The starting design was a nanobody modelled against a largely helical face of the archaeal signal recognition particle 19 kDa protein.

Target sequence: MKDYEHHIIWLDYFNKNLSKGKGRRINKSKAVFDPSMDELVEAARLAGYEPKDVNDNARYPRRSYTRSGYIMVEKKEGINKSTVLNRIAEALLQIRSRRGK

Starting nanobody: QVQLVESGGGMVQPGGSLRLSCAASGFPVRNDPMSWVRRAPGKGPEWVSTISEYDGDTYYADSVKGRFTISRDNAKNTLYLQMNSLKPEDTALYYCARFGETSSPGVYGIYWGQGTQVTVSS

A model of the two together, with the target as the first chain:
């Protein structure tokens, strides 16, 4: 069981404040401003993916002041990473919509 | 069209049990991830449990692990949440949620039921 069984899903993939050249991996219209690791974990779970390894930041240093982190999710047969990212992005949007209520 | 209807809520004493049901139509419950989410008075939504599509792996919030069991009956097209050892902090409106494709091909969304109220008090 090797690294090939998981996708690494970075929080920055979904951040509307980032250009695709700076780490965003989904369309800006589907992104959210400054997502949190808690939101990413919840979104993955609603989309059917249990996070296997949660790194909510490499912490400190003198890093960007934006929070950065990743989760690992198990690959599902026939489903590529782009599909996984779009599913999680939609769940993130819905979480944000419901929290604004 | 996709429709989710929760039932089975009610008032129960601490330590009691309830089983919530979510009757689904417009899609087979096996095909999509399904979740229970709750909203307590004055609080935001809290994820409770998810059952994955097809293989049916189950996941739980730490606050309910060991007390709640998510399951589905594909023949009845119904999702369940068995809640045991209920506590006052479990008092909330419980929603069934389905993550799946909308009427637009390739576009995904979360469909929510209306919720069913669970009240745990002495």

Residues are numbered sequentially along each chain, not by an antibody scheme. The binder's CDR3 laid F99, Y108 and I110 across target L46, A47 and the helix spanning R87 to Q94. CDR1 and CDR2 met the target from R45 to E50 and at K76, while framework residues reached its E42, R45 and R98. Nothing here was measured; all structures and effects were predicted.

## Mutant 1: P33T

Binder P33, in CDR1, rested on target A47 and G48. Carrying P33T, the binder was predicted to attach more firmly, and it became the running best. Threonine kept the same neighbours, but CDR2 rearranged: S52 hydrogen-bonded to the target's G48 backbone, Y54 met K76 and I79, and E53 lost its salt bridge to K76. The benefit may therefore have been indirect.

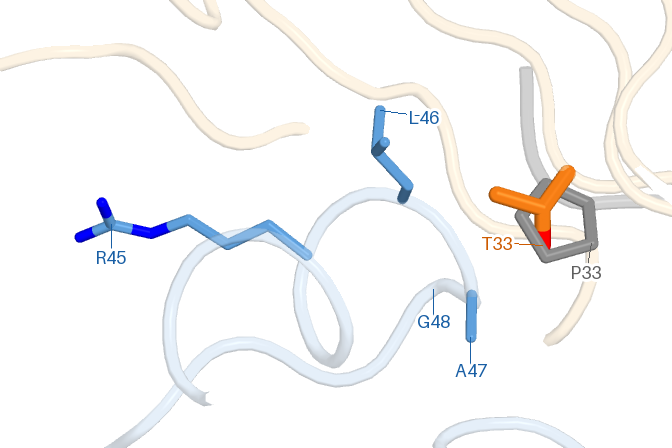
P33T beside target R45 to G48, with the old side chain gray, the new one orange and target residues blue. Dashes in these pictures mark polar contacts in a single prediction; the text goes by what most predictions agree on, which may be fewer bonds.

## Mutant 2: Y54G+F99L

Binder Y54 hydrogen-bonded to target Y49 and R87, and F99 lay against L46, A47, R87, E90 and A91. Introducing Y54G+F99L sharply lowered the predicted affinity. No reliable binding geometry emerged. Losing both aromatic rings probably removed important packing, though their shares could not be separated.

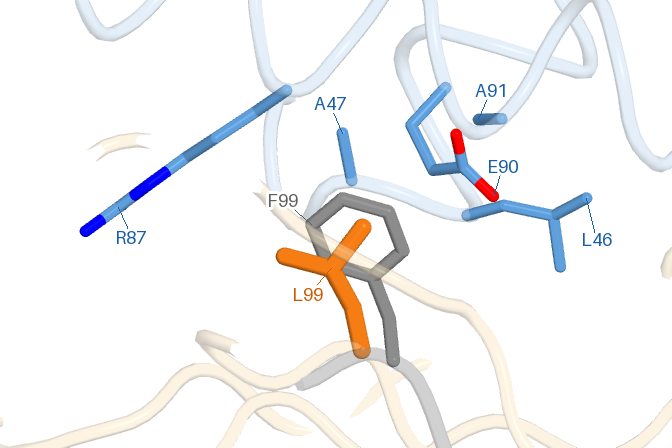
F99L with target L46, A47, R87, E90 and A91.

## Mutant 3: Y108F+G109R

In CDR3, Y108 lay against target R87 and E90, hydrogen-bonding to the former, while G109 grazed E90 and Q94. The Y108F+G109R mutant's computed affinity was higher than that of the running best, and both substitutions were kept. Phenylalanine preserved the packing without the hydrogen bond, and arginine only brushed Q94. The hydroxyl seemed dispensable, but the contacts did not explain the gain.

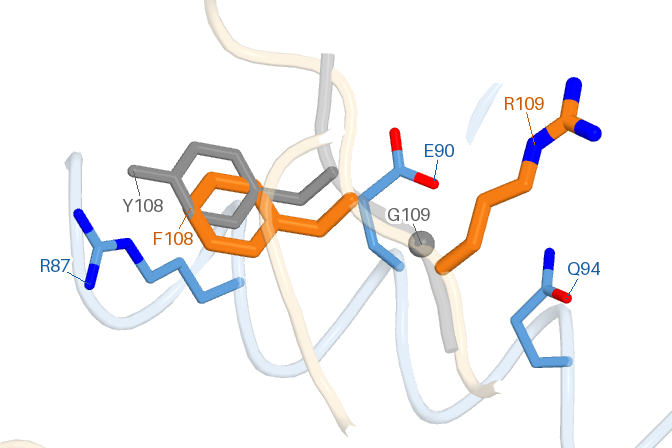
Y108F+G109R with target R87, E90 and Q94.

## Mutant 4: T50V+F108Y

T50 in CDR2 hydrogen-bonded to the target's R45 backbone, and binder F108 covered R87 and E90. After T50V+F108Y, the modelled binder held on more loosely than the running best. Valine, lacking a hydroxyl, scarcely reached R45, while tyrosine regained its bond to R87. The lost backbone bond, the cost of desolvating tyrosine, or both could have been responsible.

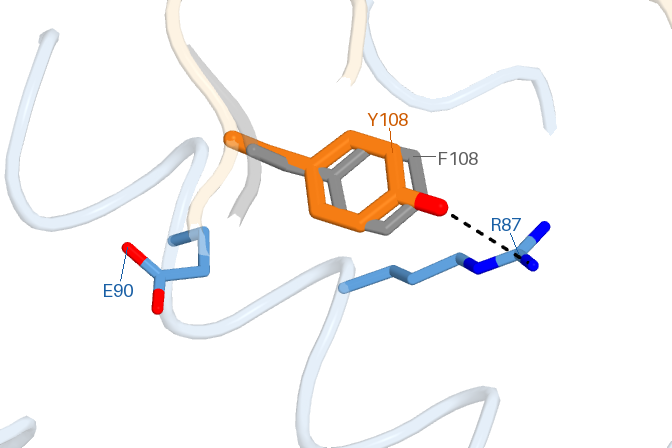
F108Y beside target R87 and E90.

## Mutant 5: S52D

S52 in CDR2 sat against target G48 and hydrogen-bonded to its backbone. With S52D in place, the binder was predicted to underperform the running best. Aspartate formed a salt bridge with target K76, but binder D57 lost its own, and I110 left target L46. Apparently the backbone bond was given up merely to exchange one ion pair for another.

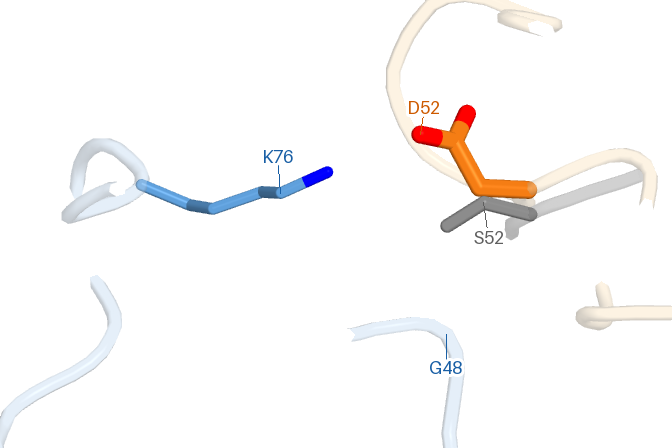
S52D with target G48 and K76.

## Mutant 6: S35Y

S35 in CDR1 made only glancing contact with target R45 and L46. In the prediction, the S35Y mutant looked like a large step backward. It could not be placed reliably on the target, perhaps because serine occupied a space too tight for a ring.

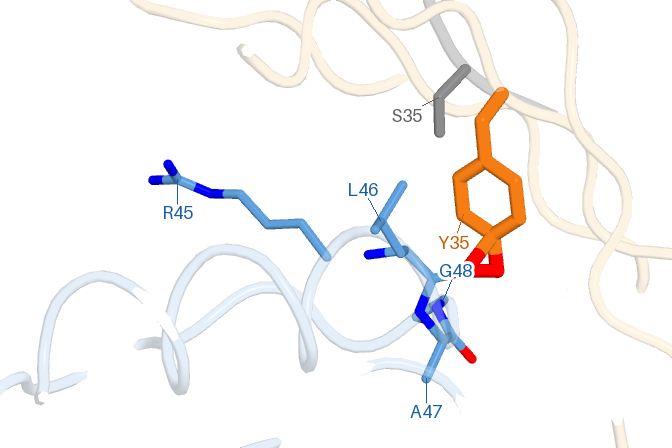
S35Y beside target R45 to G48.

## Mutant 7: Y59N+F108D

Y59 in CDR2 leaned on target E50, and binder F108 on R87 and E90. Carrying Y59N+F108D, the binder was expected to attach far less firmly. Asparagine still met E50 and aspartate paired with R87, but the binder shifted and its F99 lost target L46. A salt bridge seemed poor compensation for the missing aromatic surfaces.

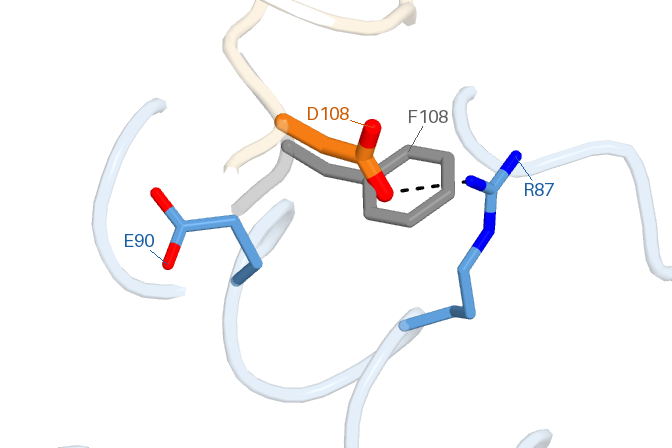
F108D beside target R87 and E90.

## Mutant 8: Y59W+I110W

Binder Y59 touched target E50, while I110 in CDR3 nestled among L46, A91 and Q94. Introducing Y59W+I110W greatly lowered the computed affinity. The complex had no dependable arrangement. Crowding at binder position 110 was plausible, although either tryptophan could have contributed.

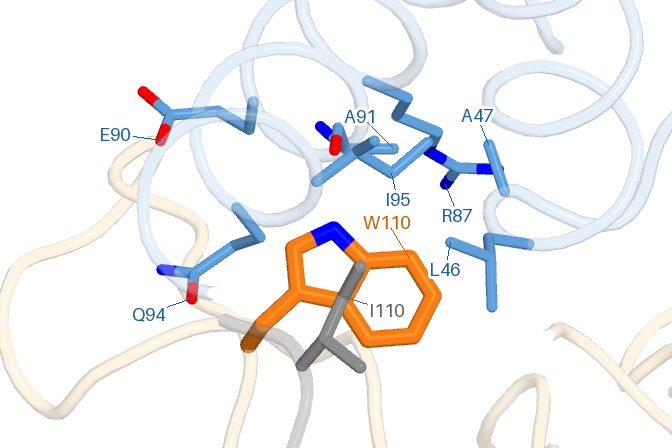
I110W amid target residues including L46, A91 and Q94.

## Mutant 9: T33P+F99M

Binder T33 contacted target A47 and G48, and F99 spanned L46, A47, R87, E90 and A91. The predicted affinity of T33P+F99M was higher than that of the running best, which it replaced. The restored proline also reached R87, and methionine kept all the ring's partners except L46. Binder R39 and P45 engaged target R98, and the G106 backbone bonded to N86, while S52 lost its hold on G48 and Y54 on K76. Flexible methionine may have let the binder settle differently, but its effect was not isolated.

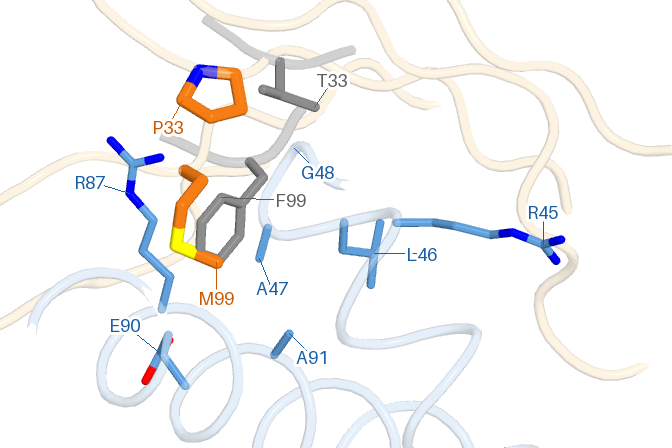
T33P+F99M with target R45 to G48, R87, E90 and A91.

## Mutant 10: S52I+G106K

Binder S52 now only skimmed target G48 and K76, and G106 in CDR3 made its backbone bond to N86. After S52I+G106K, the binder was predicted to hold on more loosely than the running best. Isoleucine pressed against G48, but lysine found no stable partner. Binder D55 and D57 lost their salt bridges to K76, while E53 gained one. Either the disturbed charge network or the lost N86 bond could account for the decline.

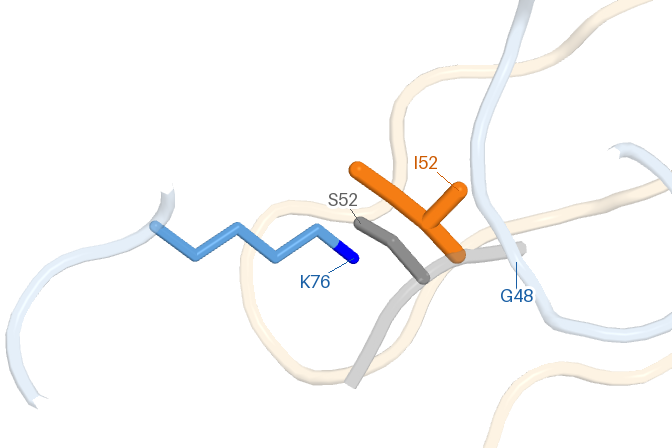
S52I with target G48 and K76.

## Mutant 11: S35E

The binder's small S35 lay just within reach of target R45 and L46. With S35E in place, the modelled binder fell far short of the running best. No trustworthy placement was found, despite the arginine nearby. As with tyrosine, size was a likely obstacle, perhaps compounded by burying a charge.

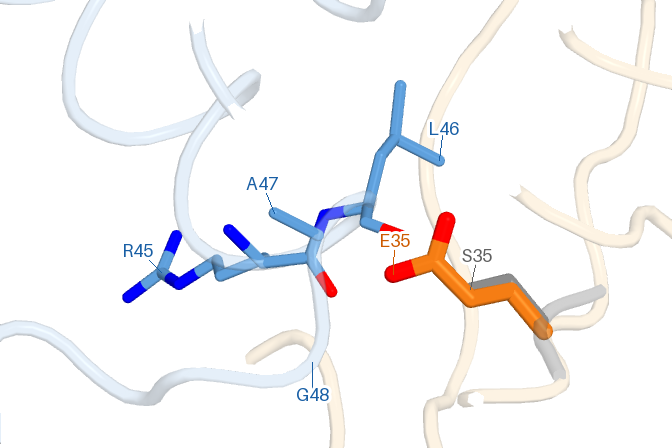
S35E laid onto the earlier design's pose, beside target R45 to G48.

## Mutant 12: M99F+G106N

Binder M99 lay against target A47, R87, E90 and A91, and G106 bonded to N86. As computed, the M99F+G106N mutant looked like a step backward. Phenylalanine regained L46 and binder R109 met Q94, but asparagine made no lasting contact. Binder P33 lost target R87, and R39 and P45 lost their grip on R98. This reversal of mutant 9's new contacts suggested a preference for methionine, glycine or both.

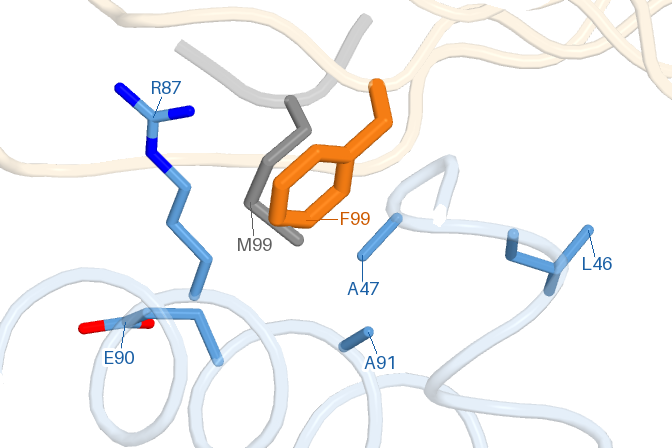
M99F with target L46, A47, R87, E90 and A91.

## Mutant 13: S52Q+F108E

Binder S52 grazed target G48 and K76, while F108 covered T83, N86 and R87. Carrying S52Q+F108E, the binder was predicted to attach much less firmly. Glutamine hydrogen-bonded to K76 and the G48 backbone, and glutamate paired with R87, but binder D57 lost K76 and P33 lost R87. The new polar contacts probably failed to repay their desolvation and the interactions they displaced.

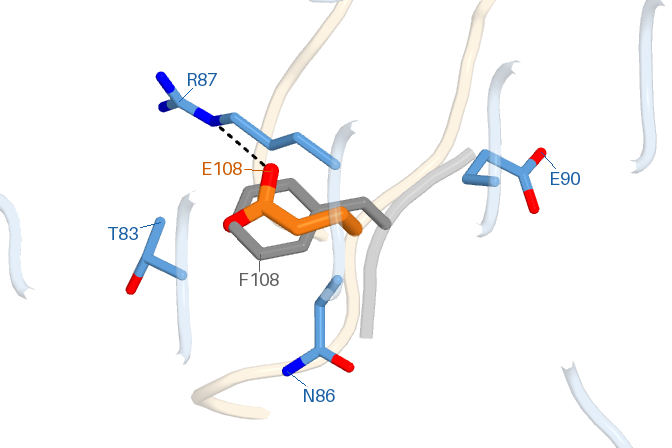
F108E with target T83, N86, R87 and E90.

## Mutant 14: I110F

Binder I110 fitted among target L46, A91 and Q94, its backbone bonded to E90. Introducing I110F lowered the predicted affinity steeply. The ring kept those neighbours, but the backbone bond disappeared, as did binder D55's salt bridge to target K76. The site seemed better shaped for a compact, branched side chain.

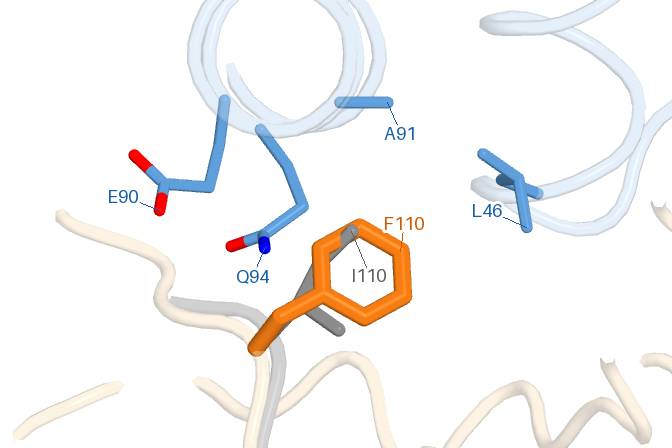
I110F with target L46, E90, A91 and Q94.

## Mutant 15: P33A+T50F

Binder P33 rested on target A47, G48 and R87, and T50 bonded to the R45 backbone. The computed affinity of P33A+T50F was about the same as that of the running best, which was retained. Alanine made only faint contact, whereas phenylalanine spread over R45, G48, Y49 and E50. Added packing may have offset the losses, which included the backbone bond and binder D57's salt bridge.

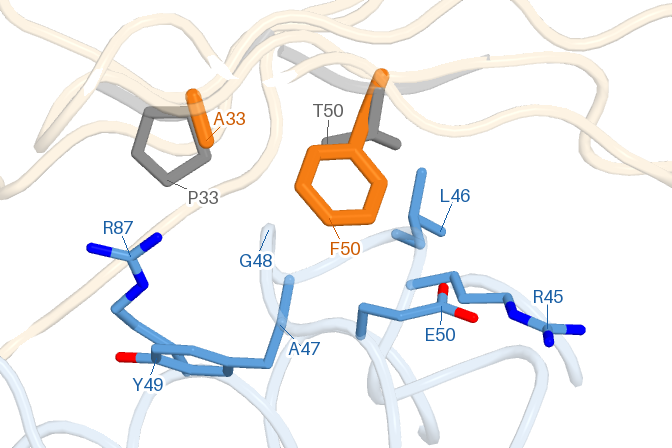
P33A+T50F with target R45 to E50 and R87.

## Mutant 16: I110Y

Binder I110 offered a branched hydrocarbon surface to target L46, A91 and Q94. After I110Y, the modelled binder held on far more loosely than the running best. Tyrosine kept the backbone bond to E90 but lost A91, and binder R39 lost its bond to target R98. Poor fit of a ring thus explained both I110F and I110Y more plausibly than the E90 bond did.

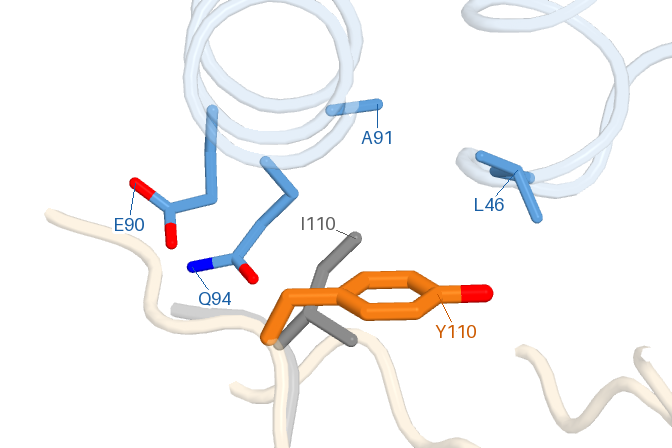
I110Y with target L46, E90, A91 and Q94.

## The final design

Mutant 9 was the best overall. It differed from the start by F99M+Y108F+G109R and was predicted to bind far better, through a confidently modelled interface.

Final sequence: QVQLVESGGGMVQPGGSLRLSCAASGFPVRNDPMSWVRRAPGKGPEWVSTISEYDGDTYYADSVKGRFTISRDNAKNTLYLQMNSLKPEDTALYYCARMGETSSPGVFRIYWGQGTQVTVSS

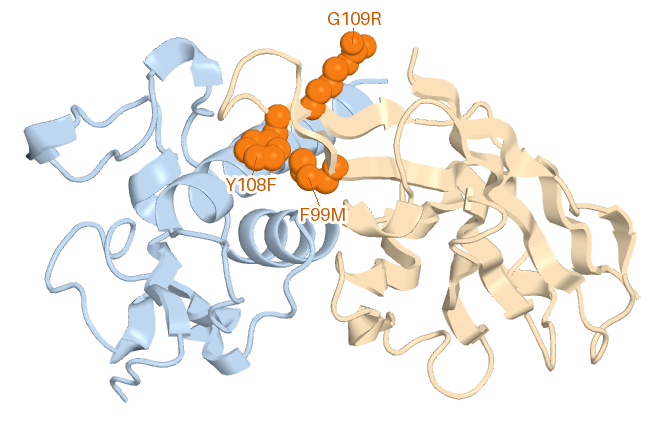
The final complex, with the target pale blue, the binder pale orange and the side chains of F99M+Y108F+G109R as orange spheres.

The predictions favored a hydrophobic CDR3 face against the target's helices. The clearest preference was for isoleucine at binder position 110, against target L46, A91 and Q94. Paired substitutions also pointed, less firmly, to methionine at 99 between target A47 and A91, phenylalanine at 108 over R87, and glycine at 106 beside N86. Around this core, the favored binder kept serine at 52, aromatic residues at 54 and 59, D55 and D57 paired with target K76, and framework contacts to R98. Binder positions 33 and 50 appeared more tolerant.

The predictions argued against aromatic rings at binder position 110, bulky or acidic residues at 35 and, on paired evidence, acids at 108. New salt bridges brought no predicted advantage where they came at the cost of aromatic packing or an existing backbone hydrogen bond.